# Reviewing a minibinder against an MmgE/PrpD family protein

The starting design is a 78-residue helical minibinder that lies across a largely helical face of its target, an MmgE/PrpD family protein from a Deltaproteobacteria bacterium. All structures and outcomes here come from computation, and none has been measured.

Target sequence: MPDVLHVPPHTEGLTEDQVGDIGLMGLCAFAAGDNVMTGLCARALNPNITTSQRDWARVMLLAALDHLRSSPPPAPTITAKITARGPRSTVPNNAGAVDATVYVDGRHVGDCTLLPRQYDGRLDVWGELDHWADDSLRTALDAGTLSADDVVEAVIAADR

Starting binder: MAEEFEAFFGAEDLSEEEVAERFRRYRRFFRRLARRPGPPEIAEFLEEELREFFREFGFDPEDFDYFFRQYLRALERF

Predicted complex (target, then binder):
């Protein structure tokens, strides 16, 4: 990568971090088919609209990002231990499958299996834990006392 | 123009809280993407989506490397 990048003039007034935050949110909304949010994020960075339209979008998005910064991640420590992989797992015909036990603050809350998936260059990262969680773990997820994303992250970290 | 205008149409009616709620949903998605050890295709996926985004909204291709770098840095923060 070159050491010096061309800085687009229409991003003046935003820090590099703000450009990245707005842009990544817009890109994720784009991939999700959320046209309203995609348009809002694109408007904040779009060279082909008025300065007034860009500034309005930027004010709204930066305020929303401040709200995100004030919403701390879950406080509990979630850890996992891998108990089986691939042919030895609950899904032996998937070489990437892993079985794991899940702990919250050191207390076993349930078990799960994660399956890696790749489609034609797009990631499908939603919904798999609900399918492969045991009843105990599923109960905690349904009650909202445990986040599925945090469980998946803990299993991925343990599998390294 | 009409496609671009349609994409912006609902945004003026959103409150800060409605935008923040959508970002909380996407932050959860970003955290899984950013922390999940994935095949090399994750970077290719993001790059391909960004090129499609640039075409859709008429962004200047000369700006691509700047935006892509900022997005990769943001991915590490979320």
């Amino acid at each position: 990568m070159p050491d010096v990048l061309h800085v687009p003039p229409h991003t003046e007034g935003l820090t590099e971090d703000q450009v990245g935050d707005i842009g990544l949110m817009g890109l994720c909304a784009f991939a999700a088919g959320d046209n309203v949010m995609t348009g809002l994020c694109a408007r904040a960075l779009n060279p082909n609209i008025t300065t007034s339209q860009r500034d309005w979008a930027r004010v709204m998005l930066l305020a929303a990002l401040d709200h995100l910064r004030s919403s701390p991640p879950p406080a509990p420590t979630i850890t996992a231990k891998i108990t089986a992989r691939g042919p030895r797992s609950t899904v032996p015909n998937n070489a990437g499958a892993v079985d794991a036990t899940v702990y919250v603050d050191g207390r076993h809350v349930g078990d799960c299996t994660l399956l890696p998936r790749q489609y034609d260059g797009r990631l499908d990262v939603w919904g798999e834990l609900d399918h492969w969680a045991d009843d105990s773990l599923r109960t905690a997820l349904d009650a909202g006392t445990l986040s599925a994303d945090d469980v998946v992250e803990a299993v991925i970290a343990a599998d390294r | 123009m009409a496609e671009e205008f349609e994409a912006f149409f609902g945004a003026e009616d959103l409150s800060e809280e409605e935008v923040a709620e959508r970002f909380r949903r996407y932050r959860r998605f970003f955290r899984r993407l950013a922390r999940r050890p994935g095949p090399p295709e994750i970077a290719e996926f993001l790059e391909e989506e960004l090129r499609e985004f640039f075409r859709e909204f008429g962004f200047d291709p000369e700006d691509f490397d700047y935006f892509f770098r900022q997005y990769l840095r943001a991915l590490e923060r979320f």

Binder helix 2 runs past target M37, A64 and L68, while helix 3 covers target L27 and F30. Helix 4 reaches from the target's N-terminal loop to its L24. Each trial is compared with the current lead, initially this design.

## 1. Position 59

With F to L at position 59, predicted affinity falls. From a binder loop, the phenylalanine rests on target L45, N46 and P47, whereas leucine only grazes P47. The smaller side chain probably cannot span this patch.

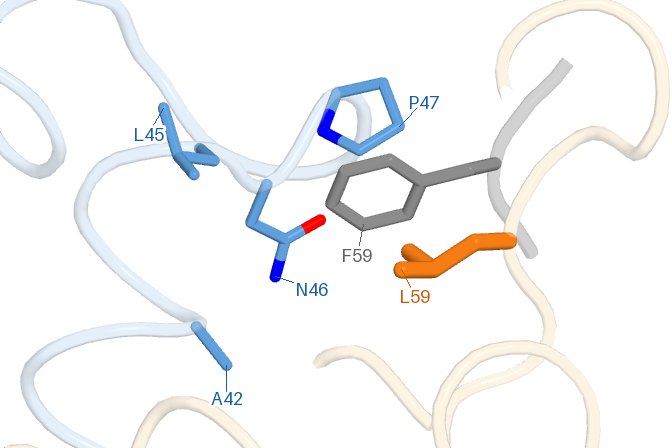
F to L at position 59 beside target L45, N46 and P47, with the old side chain gray, the new one orange and target residues blue. The close-ups each come from a single predicted structure, whose polar contacts are dashed; the description keeps to bonds found in a majority of the models.

## 2. Position 30

Changing F to L at position 30 lowers predicted affinity. The ring in binder helix 2 lies against target L24 and C28. The variant has no reliable pose, so its contacts cannot explain the loss.

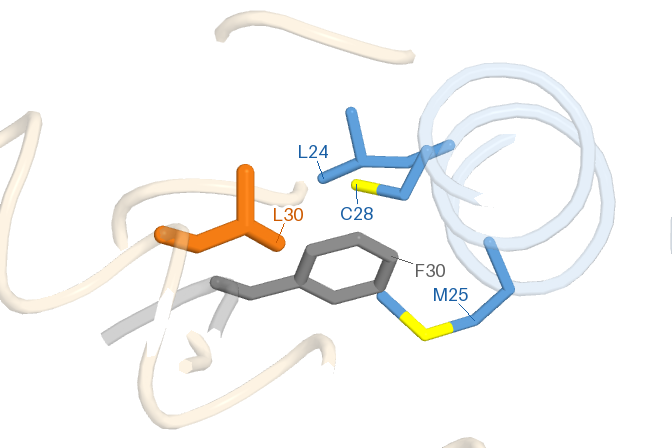
F to L at position 30, with target L24, M25 and C28.

## 3. Position 71

With Y to M at position 71, predicted affinity rises, and the variant becomes the current lead. Methionine keeps the tyrosine's contacts with target G23, L24 and L27 but leaves G20. Glycines expose the helix backbone here, and a flexible, nonpolar side chain may fit that surface better than a rigid phenol.

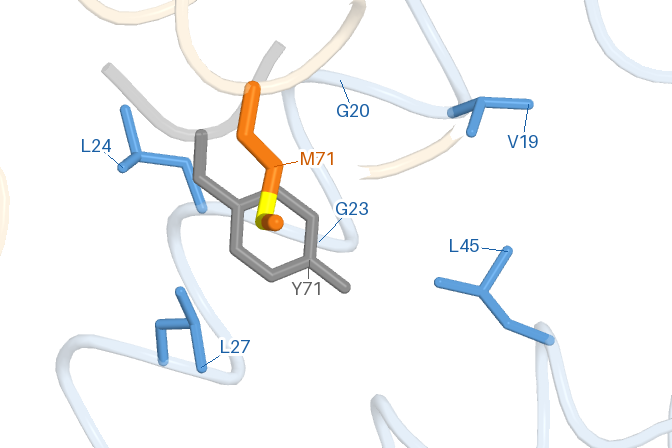
Y to M at position 71, with target G20, G23, L24 and L27.

## 4. Position 69

Predicted affinity holds steady after R to E at position 69, and the lead stays. Arginine leans on target L5, while glutamate finds no lasting partner. Tolerance of a charge reversal suggests that this contact contributes little.

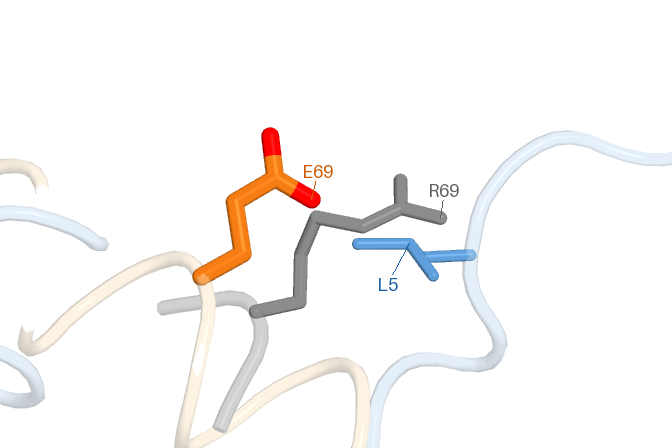
R to E at position 69, with target L5.

## 5. Positions 12 and 62

Combining E to L at position 12 with E to I at position 62 reduces predicted affinity. Binder residue 12 trades target W56 for V36 and L40, while residue 62 stays on target H6. Nearby, binder A11 loses target L40. The new hydrophobic contacts may not repay those lost, though neither mutation can be blamed alone.

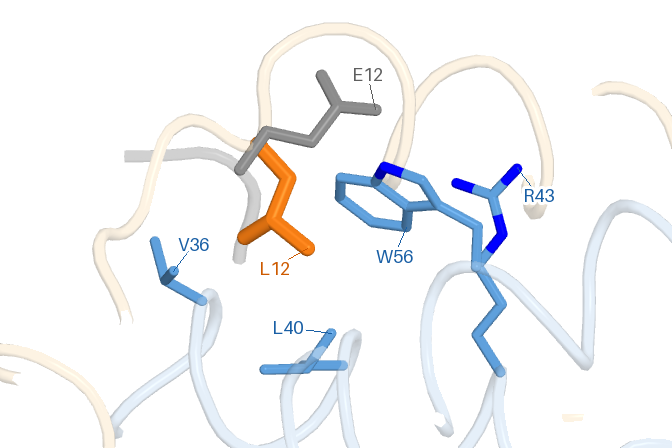
E to L at position 12, with target V36, L40 and W56.

## 6. Position 66

After Y to L at position 66, predicted affinity falls sharply. Tyrosine covers target L5, V7 and P8, but leucine holds none of them. The pose shifts, and binder E49 and F53 lose target L27. A broad ring against the N-terminal loop may help keep the whole binder in place.

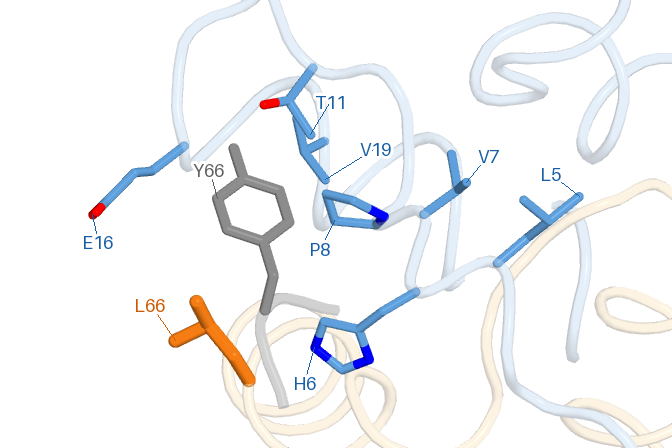
Y to L at position 66, with target L5, V7 and P8.

## 7. Positions 16 and 36

Together, E to V at position 16 and R to W at position 36 leave predicted affinity about level, so neither is kept. Binder residue 16 stays on target A63 and exchanges M60 for A64. In a binder loop, R36 has no steady partner and tryptophan merely brushes target R117, so its bulk seems largely unused.

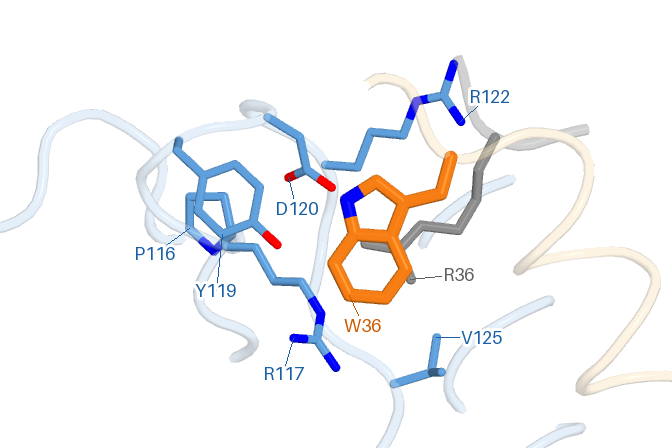
R to W at position 36, with target P116, R117 and Y119.

## 8. Positions 23 and 59

Predicted affinity drops steeply with F to V at position 23 and F to M at position 59, and no dependable pose remains. In the lead, binder F23 sits among target M25, M37, C41, L61 and L65, and binder F59 covers target A42 and L45 through P47. Valine probably underfills the first pocket, but the two effects cannot be separated.

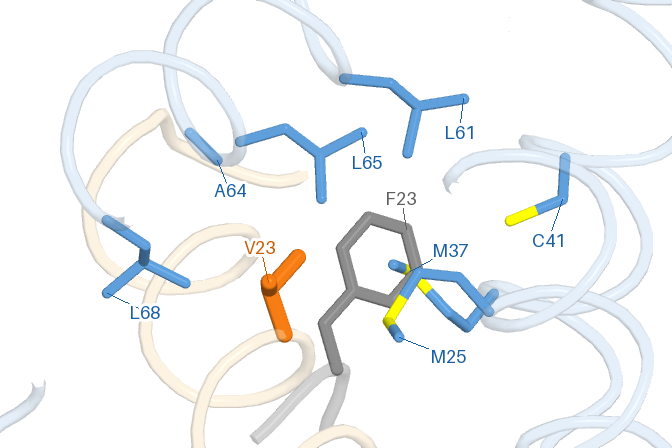
F to V at position 23, with target M25, M37, C41, L61 and L65.

## 9. Position 53

Mutating F to N at position 53 weakens predicted affinity. The ring in binder helix 3 contacts target L27, F30, T38 and A42, while asparagine makes only glancing contact with target F30. A short, polar amide seems a poor cover for this mostly nonpolar patch.

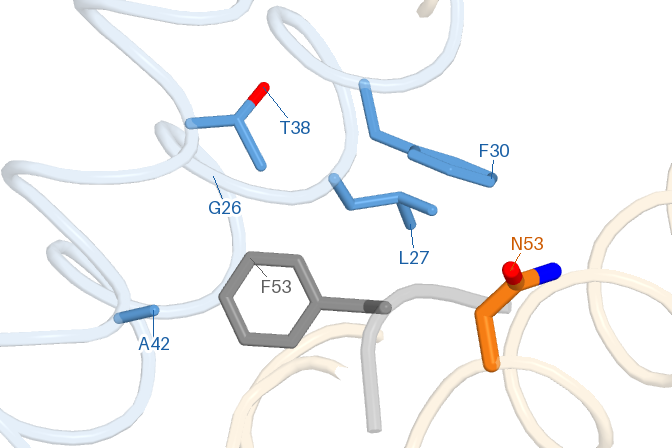
F to N at position 53, with target L27, F30, T38 and A42.

## 10. Position 35

With R to W at position 35, predicted affinity is essentially unchanged, and the lead stands. Arginine's salt bridge to target E153 gives way to packing on target residues including V98, L114, P116 and I156, plus a hydrogen bond to D159. The new contacts may only offset the lost bridge.

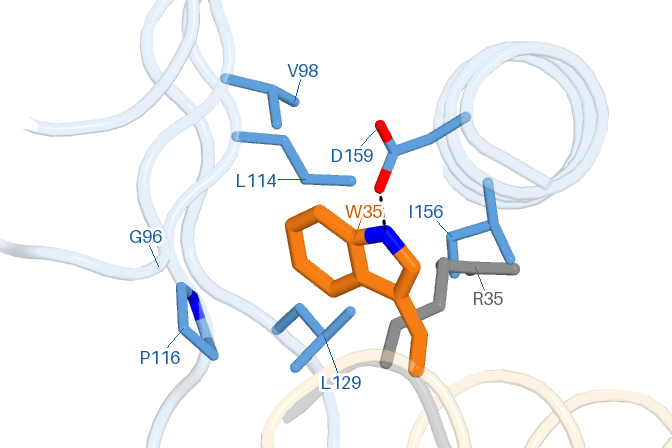
R to W at position 35, with target V98, L114, P116, I156 and D159, and the old binder laid onto the new pose.

## 11. Position 33

Swapping L to F at position 33 makes little difference to predicted affinity and is not kept. Leucine touches target L123, whereas phenylalanine has no consistent contact. This edge of the interface appears dispensable.

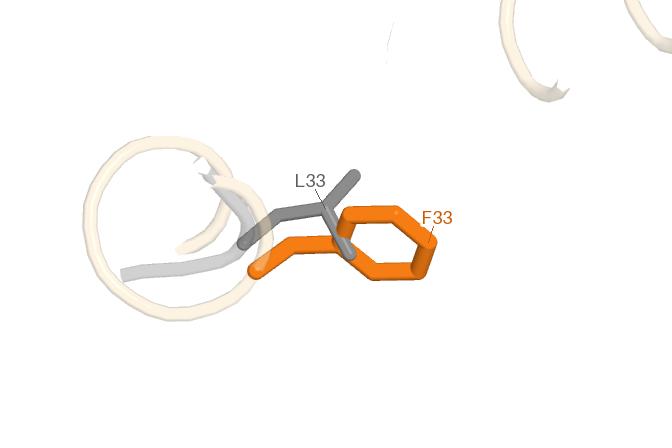
L to F at position 33, with the old binder laid onto the new pose and no target residue near enough to draw.

## 12. Positions 59 and 78

Predicted affinity falls when F to L at position 59 is paired with F to A at position 78. Leucine keeps only target N46 from the ring's patch, and alanine gives up target L24 and M25. The leucine was already unfavorable in trial 1, so the cost of shortening binder F78 is unresolved.

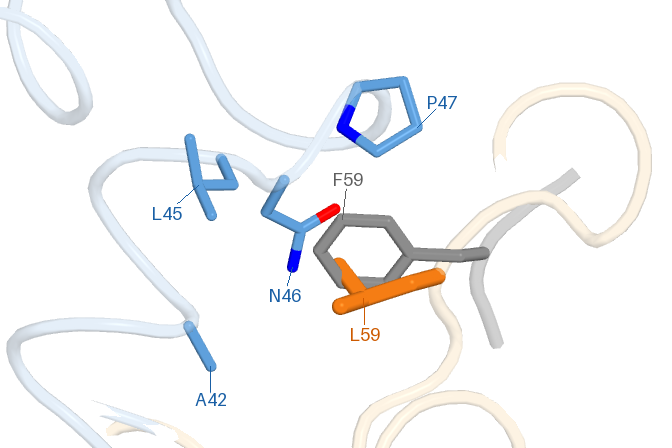
F to L at position 59, with target A42, L45, N46 and P47.

## 13. Position 67

Changing F to Q at position 67 brings a large fall in predicted affinity. The phenylalanine nests among target P8, T11, V19 and L45, where the N-terminal loop meets the helices. The variant cannot be placed with confidence, but a polar amide plausibly fails to replace the ring in this hydrophobic hollow.

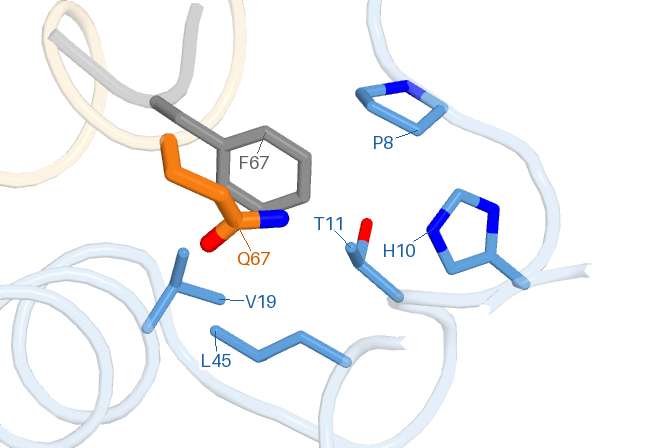
F to Q at position 67, with target P8, T11, V19 and L45, and the variant laid onto the earlier design's pose.

## 14. Position 26

With Y to R at position 26, predicted affinity declines. Tyrosine hydrogen-bonds to target D34 and lies against M25, C28, A29 and M37. Arginine forms a salt bridge with D34 and touches A32, but abandons the other packing. The charge pair apparently cannot make up for the ring.

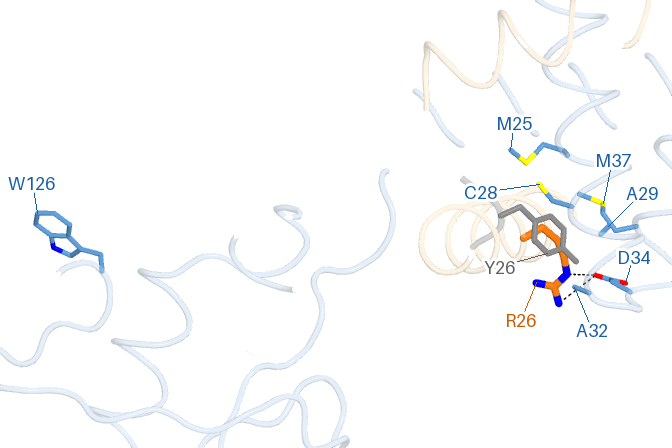
Y to R at position 26, with target M25, C28, A29, A32, D34 and M37.

## 15. Positions 29 and 63

Predicted affinity barely moves with F to M at position 29 and D to N at position 63, and the lead is retained. Binder residue 29 moves from target L123 and V125 to C28. Asparagine preserves the aspartate's hydrogen bond to target H6 and its contact with P8, suggesting that no charge is needed there.

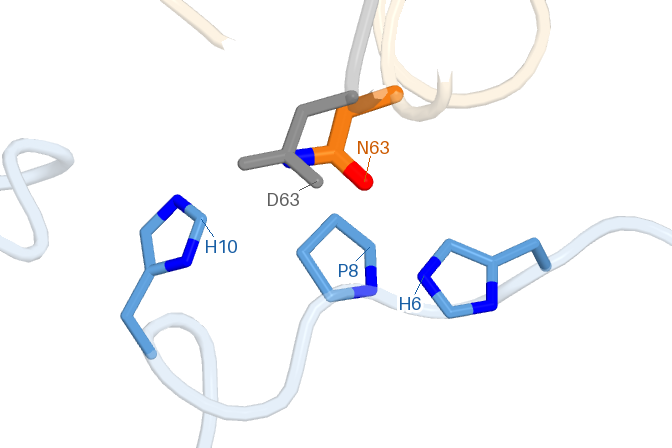
D to N at position 63, with target H6, P8 and H10.

## 16. Position 30

When F to L at position 30 is made on the current lead, predicted affinity rises, and the mutation is carried forward. Leucine retains target L24 and C28, while binder F78 gains target L65 and L68. The same mutation lowered predicted affinity in trial 2, and the only difference is binder M71 in place of tyrosine. Both positions touch target L24, so their fit is probably coupled.

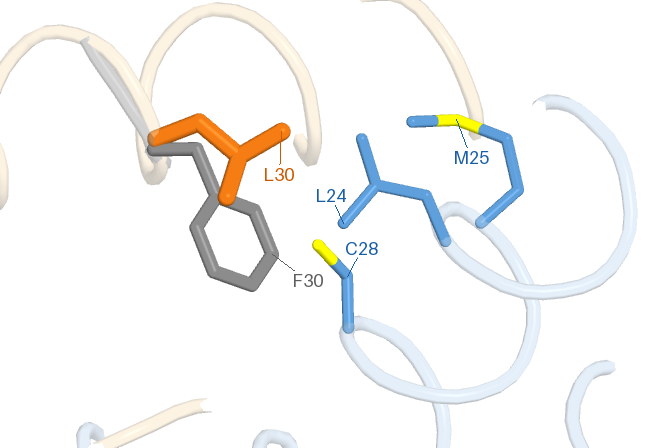
F to L at position 30, with target L24, M25 and C28.

## 17. Positions 16 and 66

Making E to I at position 16 alongside Y to F at position 66 raises predicted affinity, and both join the lead. Isoleucine contacts target A63, A64 and H67, giving up M60 and the hydrogen bond to H67. Phenylalanine stays on target P8 and exchanges L5 for V7 and E16, keeping the ring that leucine lacked in trial 6. Better nonpolar packing may explain the gain, but neither mutation is tested alone.

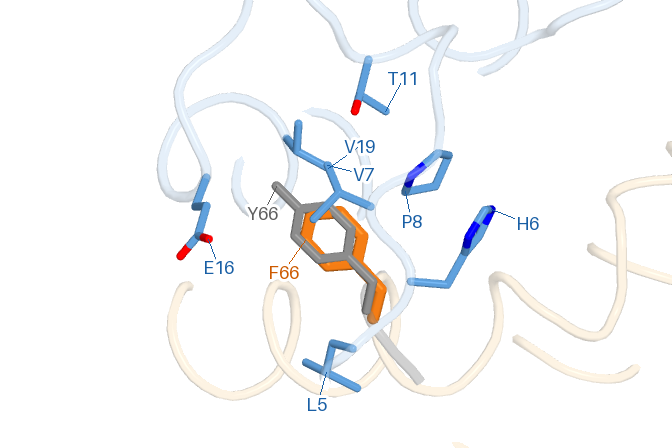
Y to F at position 66, with target L5, V7, P8 and E16.

## 18. Position 77

After R to N at position 77, predicted affinity falls. Arginine forms salt bridges with target D17 and D21 and hydrogen-bonds to the D17 backbone. Short, neutral asparagine loses all of these. The acidic pair seems to reward a long, positive side chain despite the nearby target R69.

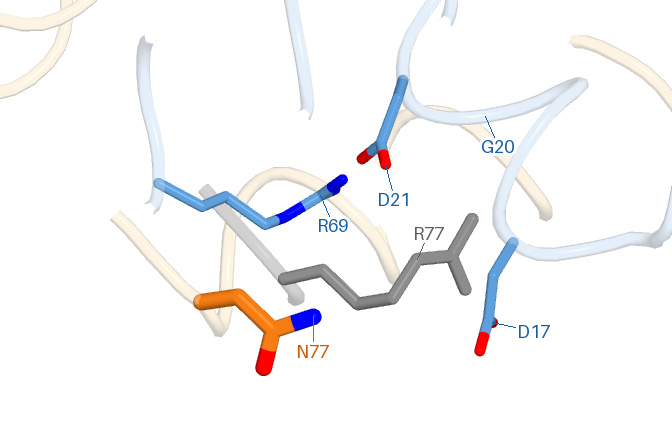
R to N at position 77, with target D17, D21 and R69.

## 19. Position 8

Predicted affinity stays about the same with F to D at position 8, leaving the lead in place. Binder F8 rests on target R43 and makes a backbone hydrogen bond to it, while aspartate has no stable contact. This part of helix 1 appears to contribute little.

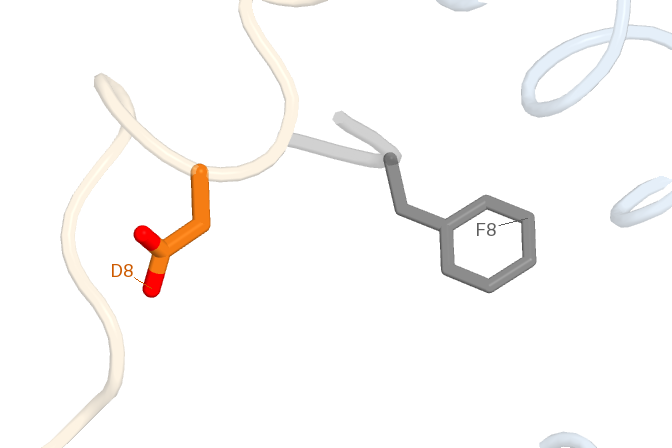
F to D at position 8, with the old binder laid onto the new pose and no target residue near enough to draw.

## What the predictions favor

The best design comes from trial 17 and carries I16, L30, F66 and M71. Its modelled interface is confident, and its predicted affinity is far above that of the start.

Final binder: MAEEFEAFFGAEDLSIEEVAERFRRYRRFLRRLARRPGPPEIAEFLEEELREFFREFGFDPEDFDFFFRQMLRALERF

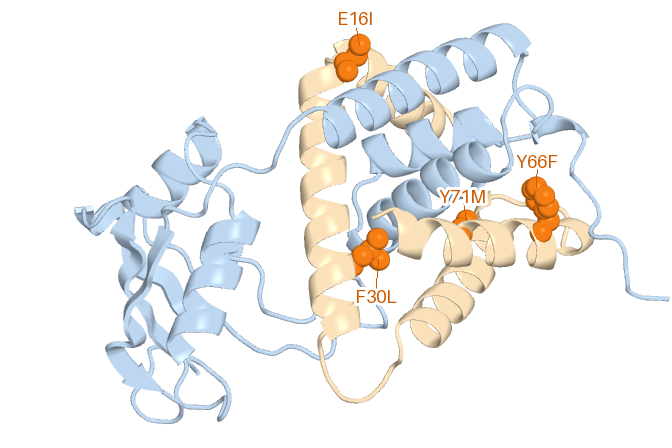
The final complex, with the target pale blue, the binder pale orange and side chains that differ from the start as orange spheres.

The predictions favor aromatic rings at binder positions 66 and 67 against the target's N-terminal loop, at 53 over target L27 and F30, and at 59 beside target P47. Binder Y26 suits its site by combining packing with a hydrogen bond to target D34. Binder F23 fills a hydrophobic pocket and is probably worth keeping, although it is never changed alone.

Around target L24, the preference is for aliphatic side chains: M at binder position 71, with L at 30 favored only alongside it. Isoleucine at binder position 16 is favored in combination with F66. Target D17 and D21 call for a long, positive side chain at binder position 77.

Binder positions 8, 33, 35 and 69 tolerate the changes tried but show no predicted gain. The moves to avoid are replacing the anchoring rings with smaller or polar side chains, trading their packing for a salt bridge, and assuming that a mutation behaves the same once its neighbors have changed.